# Antibody recognition of an aspartate in a glycine–tRNA ligase

An aspartate flanked by exposed aromatic rings marked this largely helical site, offering a buried charge partner and a nonpolar surface side by side. The target came from the beta subunit of glycine–tRNA ligase of Candidatus Pelagibacter sp., and the binder was an antibody Fv.

Target: MNNTTDPGLFINDYEKYLYTKILEIRKYFTSVNRDENYEKSLNILASSKKEIFDFFDNVIVNHEDESIKKNRLELLQMLCKTFDNYINFSSIESL

Starting design: VH: EVQLQQSGPELVQPGASVKISCKTSGYTFTQQVTHWVKQSHGKSLEWIGGILPALGITSYKQSFKDKATLTVDKSSSTAYMELNSLTSEDSAVYYCATRKLAYWGQGTLVTVSA VL: DILLTQSPAILSVSPGERVSFSCRASQSVGKYTHWFQQRINGSPRLLIEYTSNLVSGIPSRFSGSGSGTDFTLTINSVESEDIADYYCQQTDKALRTFGSGTKLEIK

Predicted complex (target, then binder):
Amino acid sequence: MNNTTDPGLFINDYEKYLYTKILEIRKYFTSVNRDENYEKSLNILASSKKEIFDFFDNVIVNHEDESIKKNRLELLQMLCKTFDNYINFSSIESL
Amino acid sequence: EVQLQQSGPELVQPGASVKISCKTSGYTFTQQVTHWVKQSHGKSLEWIGGILPALGITSYKQSFKDKATLTVDKSSSTAYMELNSLTSEDSAVYYCATRKLAYWGQGTLVTVSA
Amino acid sequence: DILLTQSPAILSVSPGERVSFSCRASQSVGKYTHWFQQRINGSPRLLIEYTSNLVSGIPSRFSGSGSGTDFTLTINSVESEDIADYYCQQTDKALRTFGSGTKLEIK
Repeated sequence: MNNTTDPGLFINDYEKYLYTKILEIRKYFTSVNRDENYEKSLNILASSKKEIFDFFDNVIVNHEDESIKKNRLELLQMLCKTFDNYINFSSIESL
Repeated sequence: EVQLQQSGPELVQPGASVKISCKTSGYTFTQQVTHWVKQSHGKSLEWIGGILPALGITSYKQSFKDKATLTVDKSSSTAYMELNSLTSEDSAVYYCATRKLAYWGQGTLVTVSA
Repeated sequence: DILLTQSPAILSVSPGERVSFSCRASQSVGKYTHWFQQRINGSPRLLIEYTSNLVSGIPSRFSGSGSGTDFTLTINSVESEDIADYYCQQTDKALRTFGSGTKLEIK
């Protein structure tokens, strides 16, 4: 795999939900039709607000176990990369 | 110590708007969802919505999307909820709370009188 | 939307008795059910998260159990300070809903 996030290290369901959503969005962006469907692309990105909201509501990124903490930071970096062209996540101060 | 201090009671006319404040301390406000909950007299609790200040992301229960507007002032660690077009059905106690609804403000009574 | 039904509406027990509060969901919510206590004139207080996890600082006489659609809050030996309304909540999806509540009275 080309990403560093290890789903085997998830101990919280909301980590899994966010990861699954990111993979779904990435799969869509490899689709032949994404450039022809700019409005749908924005709608799919907007649909992830629930998973992001729930993640920050239920997960503490700064976990005492360093491998879990690092994996959570890598998950958030994966999120930021996925949205780099559409939403500026560089202002996330909790990282 | 986690604290959420809400603005005081409001007595308002139908059709008006009200803005309730929730000043927070004792935790990293920008990194947590702030929730808002309604409790009408003698009735259960009803989730209104929440806001994540770091990203400005809001989530609303569908029935409140046109009634409530959630905002924050990050520099003062204060969350706000504005209720518009008030009717008697909006008379209730409104609470703010931290993520997972673990800590709650004291509540703000809003009374809409004819 | 997921409806949470709490029954009965009122429980009346003597001090020291074991009491159980019932919460039924209209569809499965997994283990994403939480319990709150609200004393008269007070704000809600989180007791149990994720069905059975006792929140830090909550007395050990409180416990939670259940899965799917049926959930129970139990007070092993009721004390007078437990006079309150009790609410279940589900958070399985973006729909965060509360139950109708059960009032606990002490005889």

All structures and binding outcomes here were computed, and none was measured. Numbering is sequential along each chain and follows no antibody convention.

Initially, the target's Asp57 formed a salt bridge with light-chain Arg96 and hydrogen bonds with heavy-chain His35 and the backbone of heavy-chain Lys100. CDR-H2 covered nonpolar target residues, including Ile52, Phe53, Phe56 and Phe89. Each candidate was made from, and compared with, the best design so far, called the reference.

## Heavy-chain L55Y

L55Y was predicted to diminish binding. Leu55 in CDR-H2 had rested on the target's Phe89 and Ile92. The tyrosine candidate could not be placed reliably, but a hydroxyl may have suited this nonpolar patch poorly.

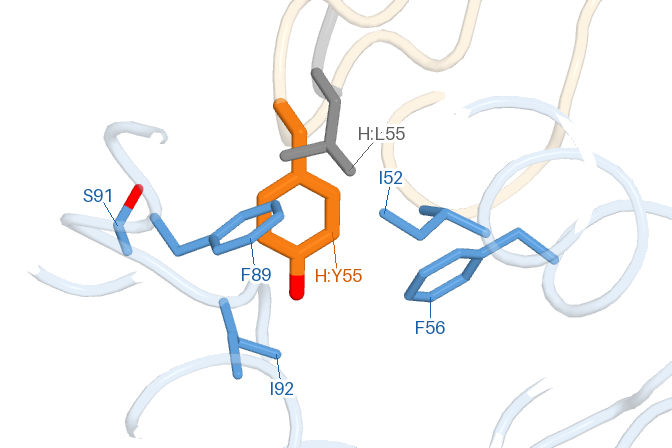
Heavy-chain L55Y near the target's Phe56, Phe89 and Ile92, with the old side chain gray, the new one orange and target residues blue. In every panel, a dashed line is a polar contact in that particular model; the description keeps to bonds found in a majority of the models.

## Heavy-chain Q31K

Q31K came out behind in the prediction. Gln31 in CDR-H1 had only grazed the target's Phe56. A charge beside that ring may have been unwelcome, though the lysine model was too uncertain to tell.

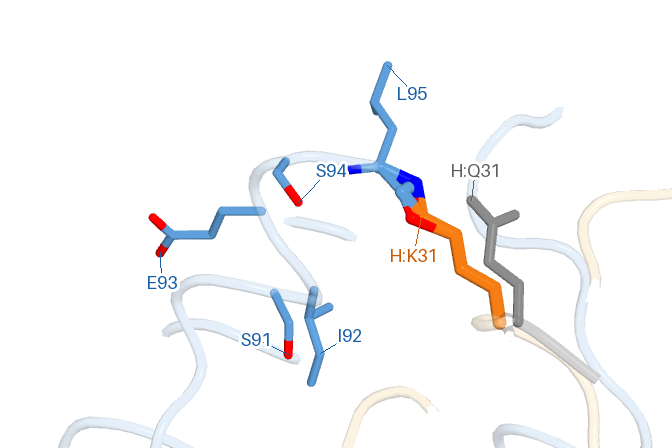
Heavy-chain Q31K with the target's Ile92, Glu93 and Leu95.

## Light-chain T91I

T91I was predicted to be advantageous and became part of the reference. Thr91 in CDR-L3 had made no consistent target contact, whereas isoleucine brushed Tyr14 and Asn58. Light-chain Arg96 also gained packing against the target's Phe53, suggesting that the benefit came partly from positioning neighbors.

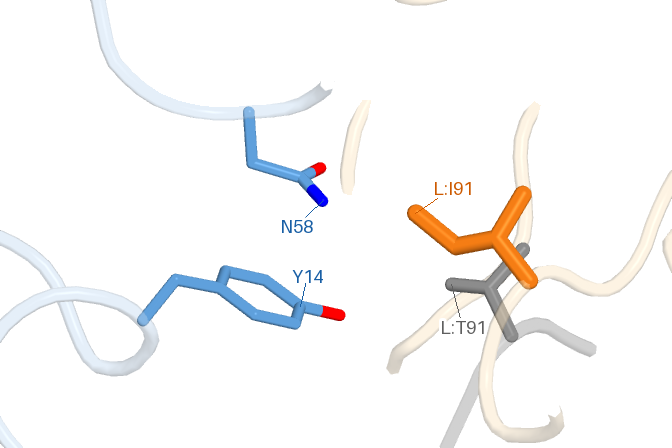
Light-chain T91I with the target's Tyr14 and Asn58.

## Heavy-chain Q31L + L55F

Q31L + L55F outperformed the reference in silico, and both edits were carried forward. Position 31 shifted from the target's Ile92 to Phe56. Where Leu55 had lain against Phe89, phenylalanine also reached Ile52, Phe56 and Leu79. Heavy-chain Lys100 gained a backbone-to-backbone hydrogen bond with the target's Asp57, although heavy-chain Arg99 stopped packing there. Fuller nonpolar coverage was a plausible cause, but neither edit could be credited alone.

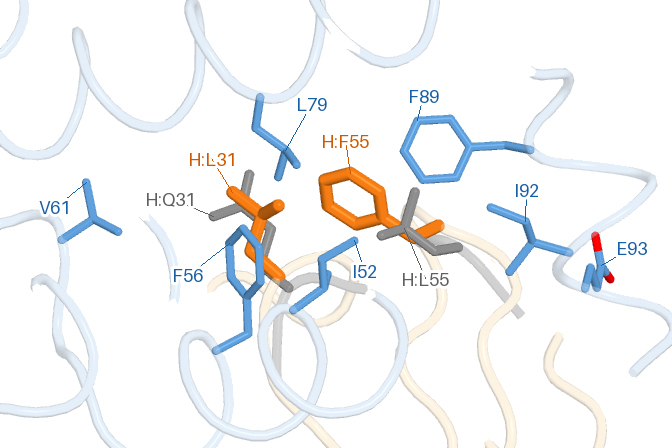
Heavy-chain Q31L + L55F with the target's Ile52, Phe56, Leu79, Phe89 and Ile92.

## Heavy-chain I57T

I57T was predicted to be severely damaging. Ile57 in CDR-H2 had spanned the target's Lys49, Ile52 and Phe53, while threonine kept only Lys49. A new hydrogen bond from the heavy-chain Thr58 backbone to Lys49 apparently could not replace the lost hydrophobic packing.

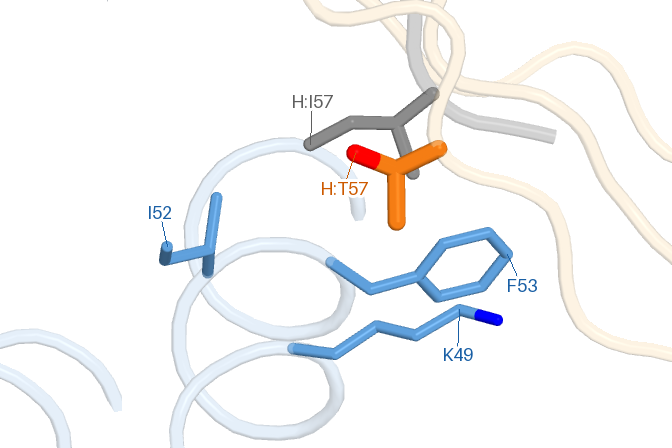
Heavy-chain I57T with the target's Lys49, Ile52 and Phe53.

## Heavy-chain G56N

G56N was predicted to be tolerated, with no clear gain, so the reference stood. Gly56 in CDR-H2 had skimmed the target's Glu93, and asparagine found no lasting partner, as befitted a peripheral position.

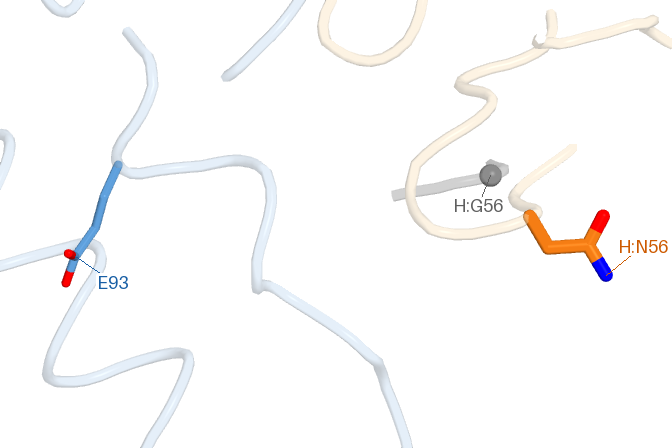
Heavy-chain G56N with the target's Glu93.

## Heavy-chain F55Y + light-chain Y50F

F55Y + Y50F fell far behind in the prediction. Heavy-chain Tyr55 kept the target's Ile52 and Phe56 but traded Leu79 and Phe89 for Ile87. In CDR-L2, removing the Tyr50 hydroxyl eliminated a hydrogen bond to the target's Asn58 and loosened contact with Tyr14. Heavy-chain Lys100 also lost its backbone bonds to Asp57. Either edit could have been responsible, though tyrosine at 55 had already fared poorly alone.

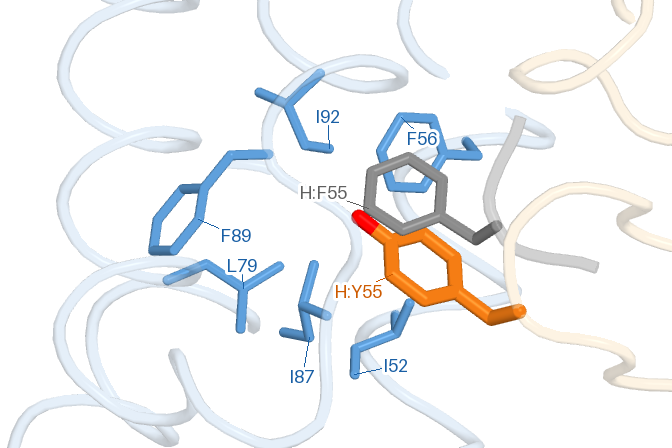
Heavy-chain F55Y with the target's Ile52, Phe56, Leu79, Ile87 and Phe89.

## Light-chain I91V

I91V was expected to hurt binding. Valine brushed the target's Tyr14 and Asn58 just as isoleucine had, yet hydrogen bonds vanished between heavy-chain Lys100 and Asp57, and between light-chain Tyr32 and Tyr17. Isoleucine's extra carbon may have helped brace the surrounding loops.

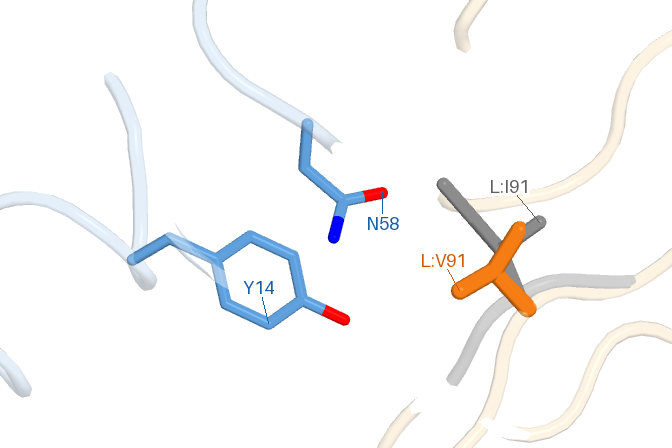
Light-chain I91V with the target's Tyr14 and Asn58, the old binder laid onto the new pose.

## Heavy-chain Q32L + L52M

Q32L + L52M underperformed badly in silico. Gln32 in CDR-H1 had lightly touched the target's Phe56 and Ile60, and Leu52 in CDR-H2 had packed against Ile52 and Phe56. No dependable pose emerged, leaving the loss unexplained.

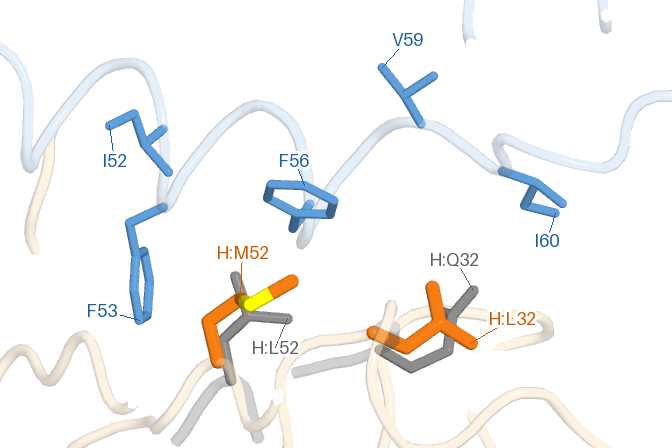
Heavy-chain Q32L + L52M with the target's Ile52, Phe53, Phe56 and Ile60.

## Light-chain I91R

I91R was predicted to weaken binding. Arginine kept the faint contacts with the target's Tyr14 and Asn58 and approached Asp57 without forming a salt bridge. Light-chain Tyr32 lost its hydrogen bond to Tyr17, suggesting that the long, charged side chain supported its neighbors less well.

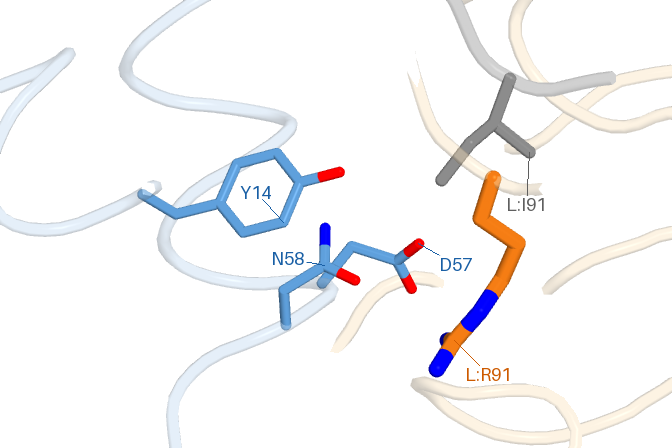
Light-chain I91R with the target's Tyr14, Asp57 and Asn58.

## Heavy-chain Q32Y

Q32Y was expected to hurt considerably. Despite Gln32's marginal contact with the target's Phe56 and Ile60, replacing it again gave no trustworthy pose. Glutamine may have supported the shape of CDR-H1, but the contacts did not settle this.

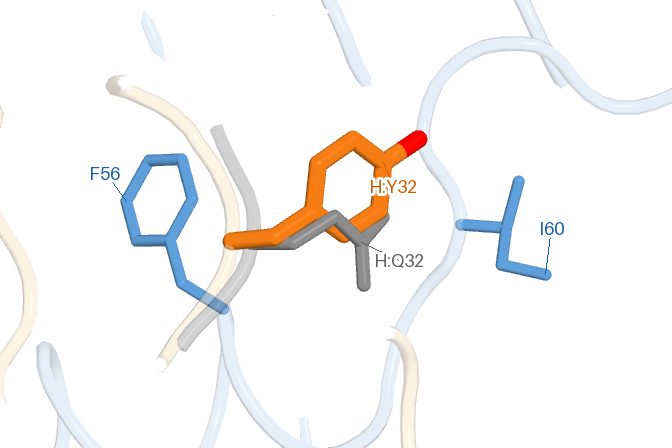
Heavy-chain Q32Y with the target's Phe56 and Ile60.

## Heavy-chain R99F + light-chain I91S

R99F + I91S came out behind the reference in the prediction. Phenylalanine in CDR-H3 met the target's Ile60 as arginine had, and serine still grazed Tyr14 and Asn58. The hydrogen bonds to Asp57 and Tyr17 that were lost with I91V disappeared again. That resemblance hinted at position 91, without isolating it.

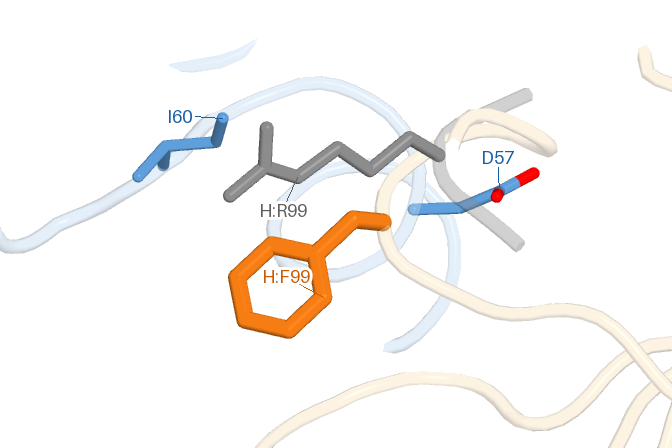
Heavy-chain R99F with the target's Asp57 and Ile60.

## Heavy-chain V33I + light-chain I91K

V33I + I91K was predicted to diminish binding sharply. Heavy-chain Ile33 added the target's Phe56 to valine's contacts with Phe53 and Asp57, and light-chain Lys91 reached Asp57 to form a salt bridge. However, heavy-chain Lys100 lost its backbone bonds to that aspartate, and heavy-chain Leu52 left the target's Ile52. Either larger side chain may have crowded an already well-occupied center.

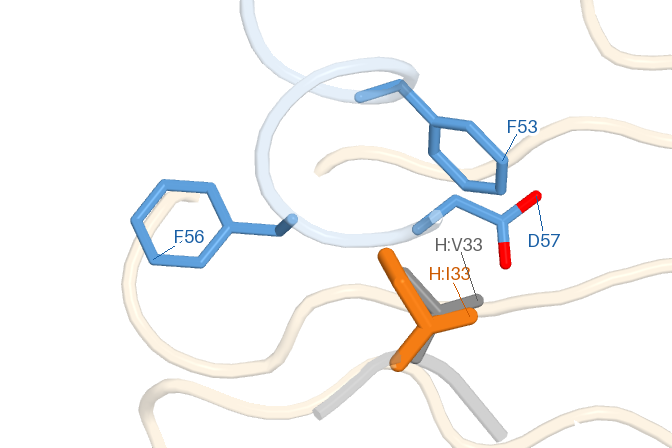
Heavy-chain V33I with the target's Phe53, Phe56 and Asp57.

## Heavy-chain I57E

I57E was predicted to be highly damaging. Glutamate might in principle have paired with the target's Lys49, but no reliable pose was found. As with threonine, giving up isoleucine's nonpolar cover of Ile52 and Phe53 was the likely cost.

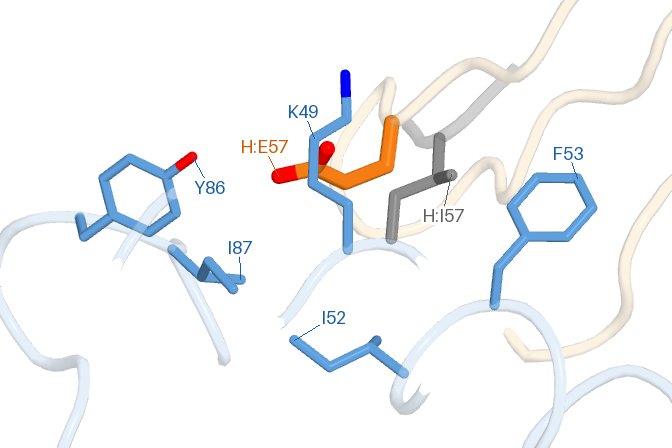
Heavy-chain I57E with the target's Lys49, Ile52 and Phe53.

## Light-chain L95V

L95V was predicted to boost binding and joined the reference. Neither leucine nor valine at this CDR-L3 position steadily touched the target. The backbone of light-chain Asp92 gained a hydrogen bond to the target's Lys50, so the smaller side chain may have let the loop settle differently.

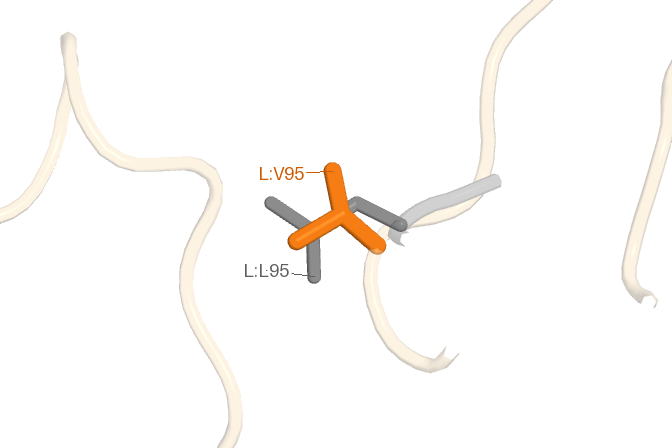
Light-chain L95V, with no target residue close enough to be drawn.

## Heavy-chain T28N + light-chain A94L

T28N + A94L came out level in the prediction and was not kept. In CDR-H1, asparagine gave up threonine's slight contact with the target's Leu95. In CDR-L3, leucine extended alanine's packing on Lys50 to Lys49 and Phe53. The added contact either mattered little or was offset by the other edit.

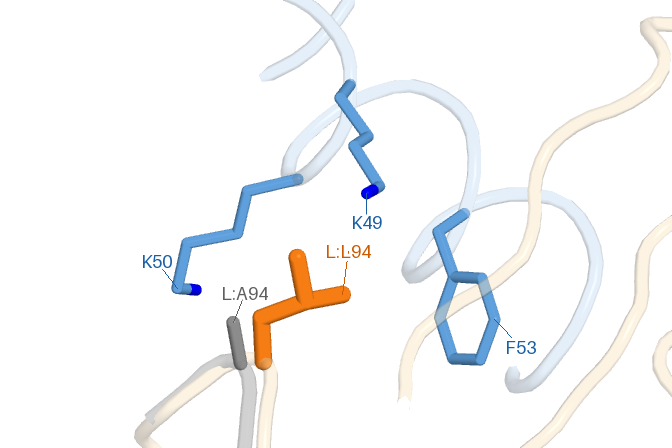
Light-chain A94L with the target's Lys49, Lys50 and Phe53.

## Light-chain D92F

D92F underperformed in silico. The backbone hydrogen bond to the target's Lys50 gave way to a glancing contact, and light-chain Arg96 no longer packed against Phe53. Because the lost bond involved the backbone, the bulky ring probably acted by displacing CDR-L3, though removing a negative charge near lysine may also have counted.

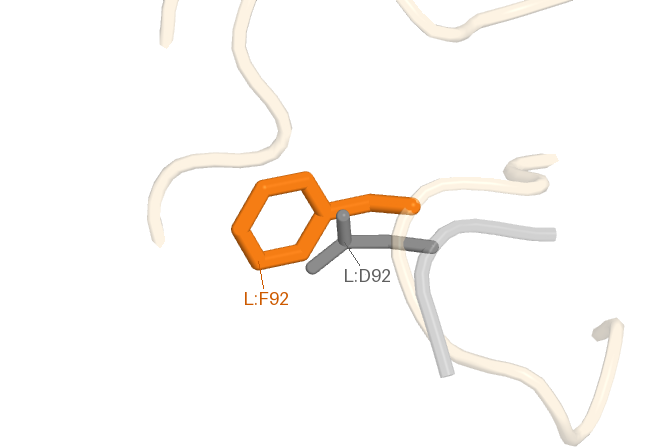
Light-chain D92F, with no target residue close enough to be drawn.

## Heavy-chain F55Q + light-chain A94P

F55Q + A94P was expected to hurt binding greatly. Heavy-chain Gln55 lay against the target's Phe89 and Ile92, abandoning Ile52, Phe56 and Leu79. Light-chain Pro94 kept alanine's contact with Lys50, but the light-chain Asp92 backbone bond to that lysine disappeared. Poorer nonpolar packing and a constrained CDR-L3 were both plausible causes.

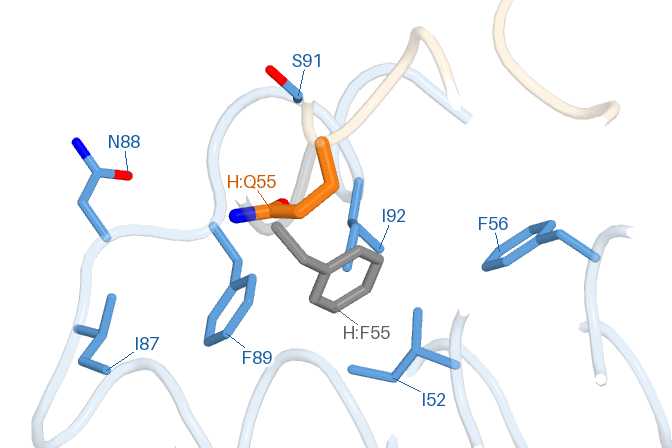
Heavy-chain F55Q with the target's Ile52, Phe56, Phe89 and Ile92.

## The resulting design

The best design combined heavy-chain Q31L + L55F with light-chain T91I + L95V. It came out far ahead of the start in the prediction, with moderate confidence in the modelled interface.

Final design: VH: EVQLQQSGPELVQPGASVKISCKTSGYTFTLQVTHWVKQSHGKSLEWIGGILPAFGITSYKQSFKDKATLTVDKSSSTAYMELNSLTSEDSAVYYCATRKLAYWGQGTLVTVSA VL: DILLTQSPAILSVSPGERVSFSCRASQSVGKYTHWFQQRINGSPRLLIEYTSNLVSGIPSRFSGSGSGTDFTLTINSVESEDIADYYCQQIDKAVRTFGSGTKLEIK

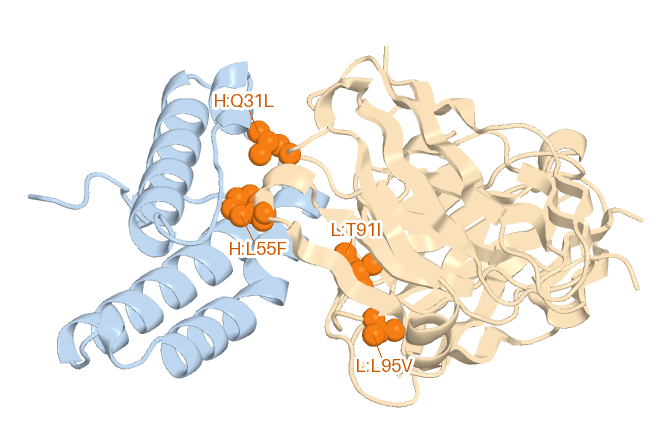
The final complex, with the target pale blue, the binder pale orange and side chains that differ from the start as orange spheres.

## What the target asked of a binder

The predictions favored a precise polar arrangement around the target's Asp57, supplied by heavy-chain His35, the heavy-chain Lys100 backbone and light-chain Arg96, which also paired with Asp54. Light-chain Tyr32 and Tyr50 provided hydrogen bonds to the target's Asp13, Tyr17 and Asn58.

On the hydrophobic face around the target's Ile52, Phe53, Phe56 and Phe89, they favored nonpolar heavy-chain residues: isoleucine at 57, and phenylalanine at 55 together with leucine at 31, supported by the original Val33 and Leu52. In the light chain, Ile91 and Val95 were preferred despite little direct contact, and Asp92 was worth keeping.

The predictions argued against polar side chains at heavy-chain 55 and 57, lysine at heavy-chain 31, replacing heavy-chain Gln32, and smaller or positively charged residues at light-chain 91. Extra contacts, even a salt bridge, brought no predicted gain in candidates that lost the backbone hydrogen bonds to Asp57.